Target, bacterial VacJ: MDSINRQVAVIKPKDPYIKWINSLPGTTDPVSIDELQDDCTAILLPHFDTEQESMNFLKKNFRSIFENELFGWHTDEKDWPKKLSFRLFQEWFEIELHTEVIDFGKGSITIEKY

Starting antibody Fv (heavy chain H: and light chain L:, each numbered sequentially; target residues carry no prefix): VH: QVQLVQSGAEVKKPGASVKVSCKASGYTRTKYAIHWVRQAPGQGLEYMGWIVLLLGNTNYAQKFQGRVTMTRDTSISTVYMEVRRLRSDDTAVYYCATFRFYSFVWGQGTLVTVSS VL: DIVMTQSPSSLSASVGDRVTITCRASQNIRNSLHWYQHEPGKAPKLLIYAASNLGGGVTSRFSGSGSGTDFTLTISTLQPEDFATYYCLQLYSELLTFGGGTKVDIK

The two are predicted to dock like this:
């Protein structure tokens, strides 16, 4: 088992995100927060010495994360929040930071290019 | 990683319908939109629309409005795409896909052949 | 639907050539234009996102430019692995739209 030179941010849905999802046009079956939180997106970050550095990195990079969460449910931007700010991102998601990441896999980490 | 497994190839006559299934298999489930794209022989990629498995909402490209219906069965993590009133120019490989961080994860494709 | 007009539809080129592919949108799509490399039977591979940003692990031979309605993909020095079909894709509206594709063949 090996440590890696990355930290993890888990992006956890909060109520405003759920409310937006359930308000989307054509929705027939609303979802619960439990259904959304059972497999949250985990983002690898560079290793930072402080929580503030990790949050600063996310502040610089949050837009693509936010856009992909919105796009995953509804592709039409006219139904998205009008301004995608980091403040709004933190209102819609809890950012859960984890510094200890251990690879229990055998062999090297592989990267699949798309 | 999501694995998308589609139903097998089909041969249909003009005027018939075809229903292609796409299952998110394995440990993970997709909660996001499943997109449908087709490619006719010698042609480019043609976007058909999407369905969100959990919500049931859909959106269809204009060309397919009225002929295509997408449905889902949440209990088996499966979406379906049905094309009605098939024509010979509907012959194509039909793909379901997830689309995350500008990247596609693609099903293996389903060849639908429409011939008289 | 937003129509994406991609040109040329095909081209023949040699290893080492500079290749330029264009897409024009039927309306302003800001920078929501993305470029993909496609081999038959495989998923399209991301090259450029948001008009000009290089995808993860993509060689810097690829570059993108443009905004609004006119967009360009450039391959600075064509390599053997670059002979493929290329698509632009708009993500501005809820209905994604591919360009018609550009097949790059060996001369």
């Amino acid at each position: 088992m090996d440590s890696i030179n990355r930290q993890v941010a888990v992006i956890k849905p909060k109520d405003p995100y759920i409310k937006w999802i359930n308000s989307l046009p054509g929705t027939t079956d609303p979802v619960s927060i439990d259904e959304l939180q059972d497999d949250c997106t985990a983002i690898l970050l560079p290793h930072f010495d402080t929580e503030q550095e990790s949050m600063n990195f996310l502040k610089k990079n949050f837009r693509s994360i936010f856009e992909n969460e919105l796009f995953g449910w509804h592709t039409d931007e006219k139904d998205w929040p009008k301004k995608l700010s980091f403040r709004l991102f933190q209102e819609w998601f809890e950012i859960e930071l984890h510094t200890e990441v251990i690879d229990f896999g055998k062999g090297s980490i592989t990267i699949e290019k798309y | 990683q999501v694995q998308l497994v589609q139903s097998g190839a089909e041969v249909k006559k003009p005027g018939a319908s075809v229903k292609v299934s796409c299952k998110a298999s394995g440990y993970t489930r997709t909660k996001y939109a499943i997109h449908w794209v087709r490619q006719a022989p010698g042609q480019g990629l043609e976007y058909m629309g999407w369905i969100v498995l959990l919500l049931g909402n859909t959106n269809y490209a204009q060309k397919f409005q009225g002929r295509v219906t997408m449905t889902r069965d949440t209990s088996i993590s499966t979406v379906y795409m049905e094309v009605r009133r098939l024509r010979s120019d509907d012959t194509a490989v039909y793909y379901c896909a997830t689309f995350r961080f500008y990247s596609f994860v693609w099903g293996q494709g389903t060849l639908v052949t429409v011939s008289s | 639907d937003i129509v994406m007009t991609q040109s040329p539809s095909s081209l023949s080129a040699s290893v080492g050539d500079r290749v330029t592919i264009t897409c024009r949108a039927s309306q302003n799509i800001r920078n929501s234009l993305h470029w993909y490399q496609h081999e038959p039977g495989k998923a399209p591979k991301l090259l450029i996102y948001a008009a000009s940003n290089l995808g993860g692990g993509v060689t810097s031979r690829f570059s993108g430019s443009g905004s609004g309605t006119d967009f360009t993909l450039t391959i600075s020095t064509l390599q053997p692995e670059d002979f493929a079909t290329y698509y632009c894709l708009q993500l501005y509206s809820e209905l994604l739209t591919f360009g018609g594709g550009t097949k790059v063949d060996i001369k």

All structures and binding outcomes here are computed, and none has been measured.

## Step 1: H:A33D + H:V105I

For the H:A33D + H:V105I variant, we'd expect much weaker binding than the starting design's. H:A33 in CDR-H1 makes a backbone-to-backbone hydrogen bond with G72, and H:V105 in CDR-H3 packs against Y114. The variant cannot be placed reliably on the target. Burying a carboxylate beside G72 may be costly, but neither substitution is tested alone.

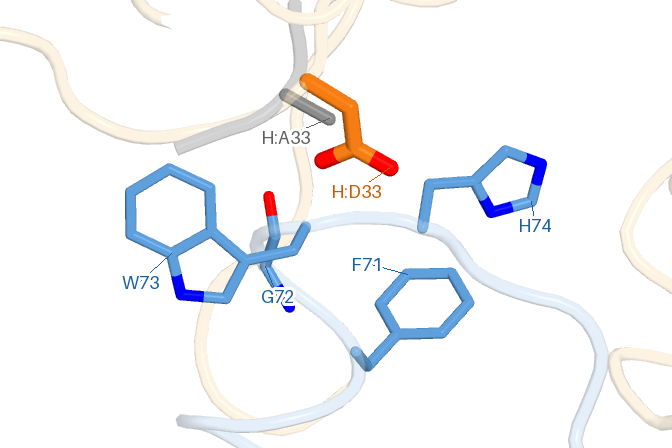
H:A33D near F71, G72, W73 and H74, with the old side chain gray, the new one orange and target residues blue. Here and below, any dashes link polar atoms that lie close in one sampled model; the description keeps to bonds found in a majority of the models.

## Step 2: H:R100L + L:E94R

H:R100L + L:E94R, when placed in the running best, shifts predicted binding unfavorably. H:R100 in CDR-H3 forms a salt bridge with E69 and a hydrogen bond to the N68 backbone; leucine can make neither and rests against Y114. In CDR-L3, L:R94 removes a like-charge pairing with D76 but gains no salt bridge and loses the backbone hydrogen bond to T75. These polar losses probably outweigh any relief from repulsion.

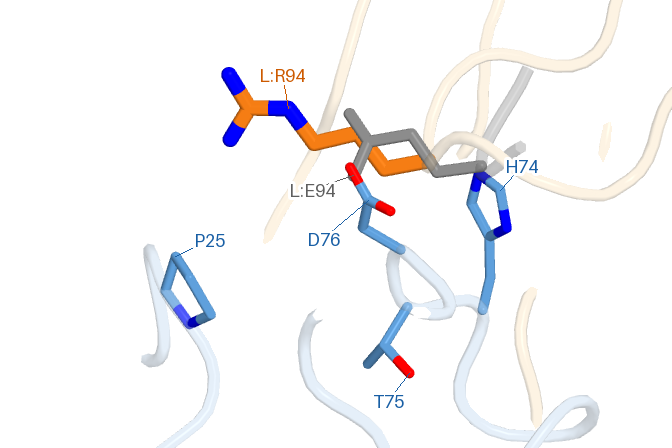
L:E94R with P25, H74, T75 and D76.

## Step 3: H:F101N + L:L91M

Where H:F101N + L:L91M is made, predicted affinity slips. H:F101 in CDR-H3 lies against I65 and N68, whereas the smaller, polar asparagine contacts only Y114. In CDR-L3, L:M91 gives up the leucine's contact with F71. The binder shifts, and H:K31 and H:Y32 lose their hydrogen bonds, suggesting that nonpolar packing at one or both sites holds it in position.

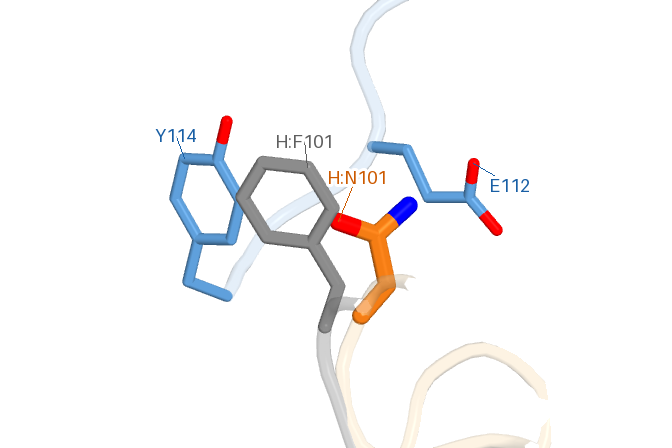
H:F101N with E112 and Y114, the old binder laid onto the new pose.

## Step 4: L:E94S

For the L:E94S variant, we'd expect binding on par with the running best's, and it is not kept. Serine removes the negative charge beside D76 and retains the hydrogen bond to T75. That bond uses the binder's backbone, which may explain why glutamate is dispensable.

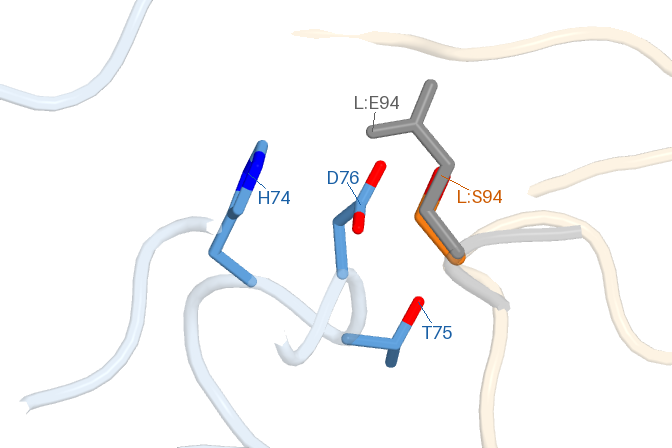
L:E94S with H74, T75 and D76.

## Step 5: H:R100Q + H:F101Q

H:R100Q + H:F101Q, when placed in the running best, sharply weakens predicted binding. No dependable bound arrangement emerges. Glutamines supply neither the charge that pairs with E69 nor the ring that covers I65, so CDR-H3 plausibly loses both kinds of anchor.

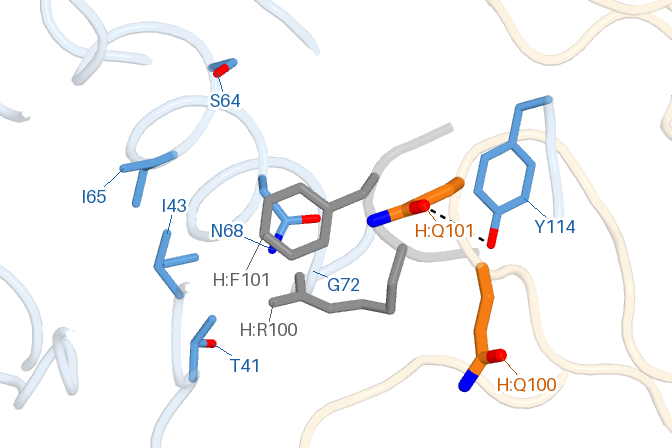
H:R100Q + H:F101Q with target residues including I43, I65 and N68.

## Step 6: H:F101W + H:Y102W

Where H:F101W + H:Y102W is made, predicted affinity climbs, and this variant becomes the running best. H:W101 preserves the contacts with I65 and N68 and also reaches I43. H:W102 loses the tyrosine's hydrogen bond to E67 and has no consistent partner here. Wider coverage of the isoleucines by the larger ring is the likelier benefit, although the two effects are not separated.

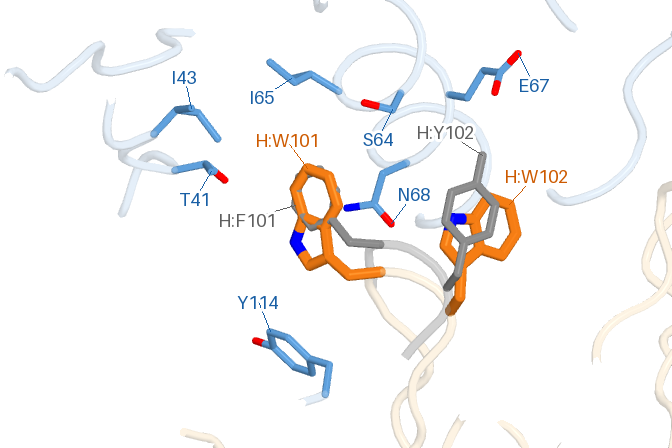
H:F101W + H:Y102W with target residues including I43, I65, E67 and N68.

## Step 7: H:K31Y + L:R30K

For the H:K31Y + L:R30K variant, we'd expect binding far weaker than the running best's. H:K31 in CDR-H1 donates hydrogen bonds to the backbones of L36 and D39; tyrosine only packs against L36 and W73. H:R100 also loses its polar bonds to N68 and E69. In CDR-L1, L:K30 drops a marginal contact with E77. The heavy-chain losses look more consequential, suggesting that lysine suits this acidic surface better than a ring.

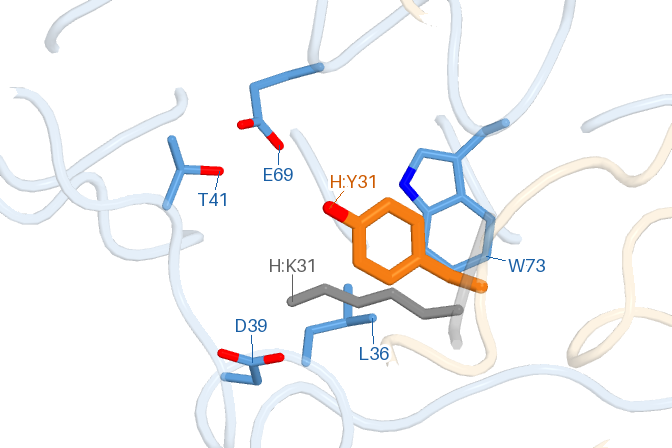
H:K31Y with L36, D39, T41, E69 and W73.

## Step 8: H:T28Q + L:S93Y

H:T28Q + L:S93Y, when placed in the running best, shifts predicted binding favorably, and both substitutions are carried forward. In CDR-H1, H:Q28 just reaches D39, where threonine had no stable contact. In CDR-L3, L:Y93 loses the serine's slight touch on T75. These peripheral changes do not explain the gain.

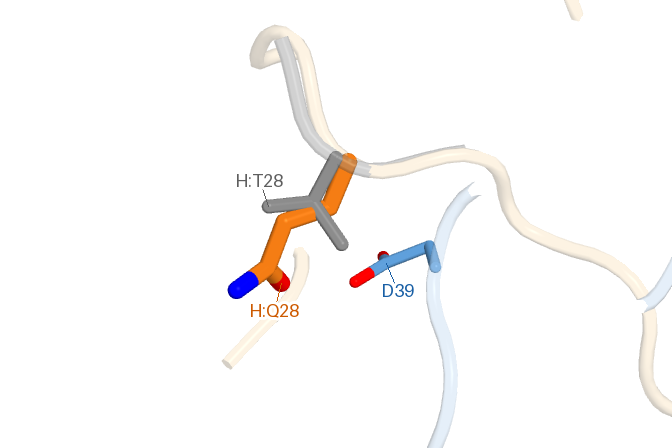
H:T28Q with D39.

## Step 9: H:W101L

Where H:W101L is made, predicted affinity falls steeply. Leucine keeps the backbone hydrogen bond to N68 and the packing against N68 and Y114, but no longer reaches I43 or I65. This single substitution suggests that hydrophobicity alone is insufficient: the site appears to need a large ring.

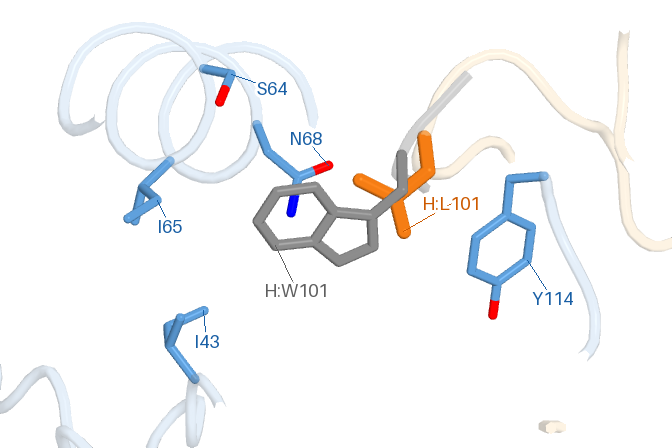
H:W101L with I43, S64, I65, N68 and Y114.

## Step 10: H:Y32V + L:Y93G

For the H:Y32V + L:Y93G variant, we'd expect binding well below the running best's. H:Y32 in CDR-H1 hydrogen-bonds to E69 and packs against E69, G72 and W73. Valine, short and lacking a hydroxyl, retains only G72, and H:R100 stops packing against N68. L:G93 merely grazes T75 and D76, so the lost H:Y32 contacts are the likelier cause.

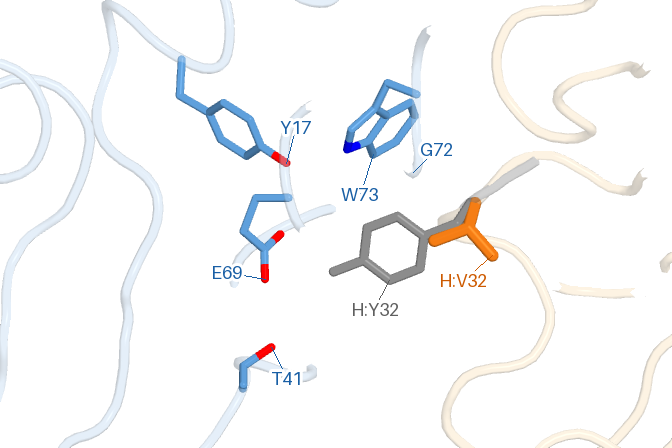
H:Y32V with Y17, T41, E69, G72 and W73.

## Step 11: H:Y32V + L:R30K

H:Y32V + L:R30K, when placed in the running best, weakens predicted binding. Valine again loses the hydrogen bond to E69 and now scarcely meets G72. L:R30 forms a salt bridge with E77 in the current running best, which lysine does not maintain. Either loss could contribute.

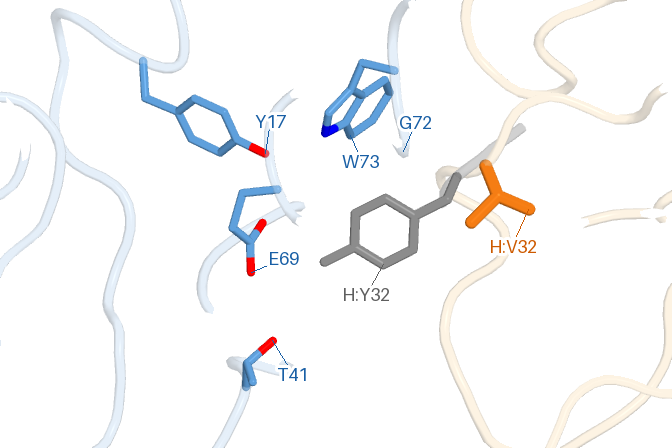
H:Y32V with Y17, T41, E69, G72 and W73.

## Step 12: H:L53P

Where H:L53P is made, predicted affinity rises, giving a new running best. Neither side chain at this CDR-H2 position contacts the target consistently. Neighboring H:L54 gains packing against W73, as does L:L96 against T75, while H:K31 and H:R72 each lose a hydrogen bond. Proline restricts the backbone and may favor a loop shape that fits the target.

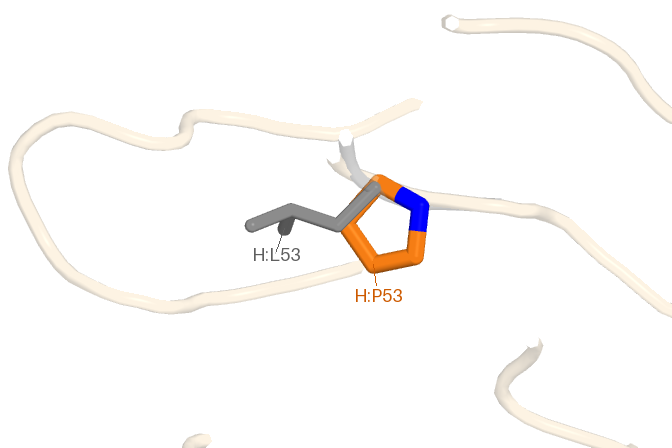
H:L53P, with no target residue close enough to be drawn.

## Step 13: L:Y93G

For the L:Y93G variant, we'd expect binding about equal to the running best's, so tyrosine stays. The tyrosine has no regular partner and glycine only brushes T75. Adjacent L:Y92 loses its contact with E77 without evident cost. The side chain at L:93 therefore seems to contribute little.

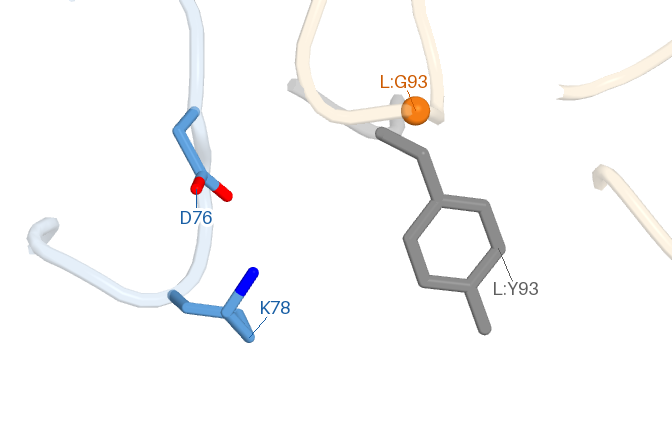
L:Y93G with D76 and K78.

## Step 14: H:Y32V + L:Y93G

H:Y32V + L:Y93G, when placed in the current running best, lowers predicted binding substantially. Valine packs against G72 and W73 this time but cannot hydrogen-bond to E69. Packing of H:R100 against N68 and of H:W50 against H74 also disappears. Because L:Y93G alone is about neutral, the decline points to H:Y32V.

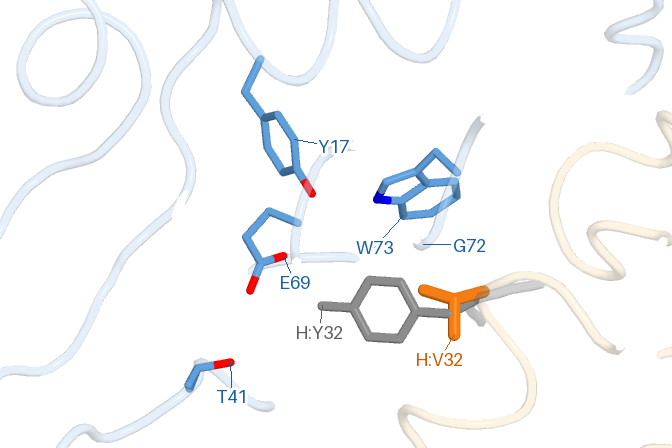
H:Y32V with Y17, T41, E69, G72 and W73.

## Step 15: H:L55Y + H:W101N

Where H:L55Y + H:W101N is made, predicted affinity drops sharply. H:L55 in CDR-H2 nestles against I21, T27 and W73, with its backbone hydrogen-bonded to T28 and D29. The variant's position on the target is uncertain. Tyrosine may crowd that site, but losing the H:W101 ring could alone account for the result.

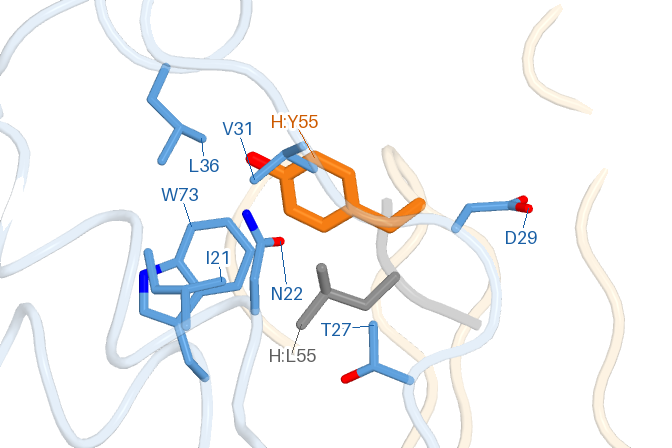
H:L55Y with target residues including I21, T27, D29 and W73, the variant laid onto the earlier design's pose.

## What the predictions favor

The best design overall carries H:T28Q + H:L53P + H:F101W + H:Y102W + L:S93Y. It has a confidently modelled interface and is predicted to bind much more strongly than the starting design.

Final sequence: VH: QVQLVQSGAEVKKPGASVKVSCKASGYQRTKYAIHWVRQAPGQGLEYMGWIVPLLGNTNYAQKFQGRVTMTRDTSISTVYMEVRRLRSDDTAVYYCATFRWWSFVWGQGTLVTVSS VL: DIVMTQSPSSLSASVGDRVTITCRASQNIRNSLHWYQHEPGKAPKLLIYAASNLGGGVTSRFSGSGSGTDFTLTISTLQPEDFATYYCLQLYYELLTFGGGTKVDIK

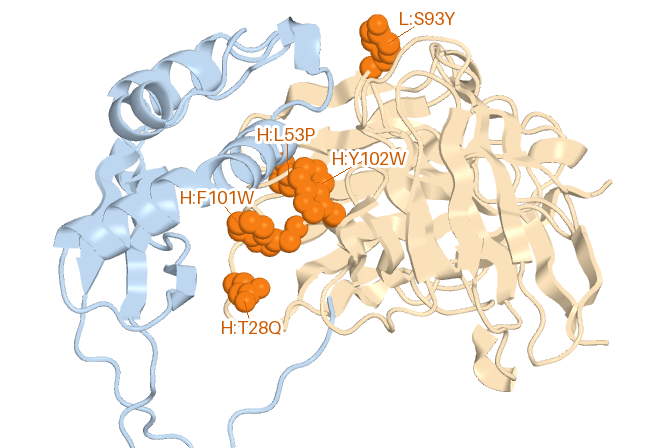
The final complex, with the target pale blue, the binder pale orange and side chains that differ from the start as orange spheres.

The predictions favor a large aromatic residue at H:101, preferably tryptophan, covering I43 and I65, and tyrosine at H:32, hydrogen-bonded to E69. Proline is favored at H:53, apparently for loop shape. L:93 tolerates glycine, and L:94 tolerates serine.

Evidence from paired substitutions supports keeping arginine at H:100 for N68 and E69, lysine at H:31, and alanine at H:33 beside G72. In the final model, H:V52, H:L54 and H:L55 pack against W73, and H:F99, L:L91 and L:L96 against F71, while H:R29 and framework H:R72 pair with D38 and D29.

The changes to avoid are smaller or polar side chains at H:101, valine at H:32 and, less certainly, loss of the positive charges at H:31 and H:100.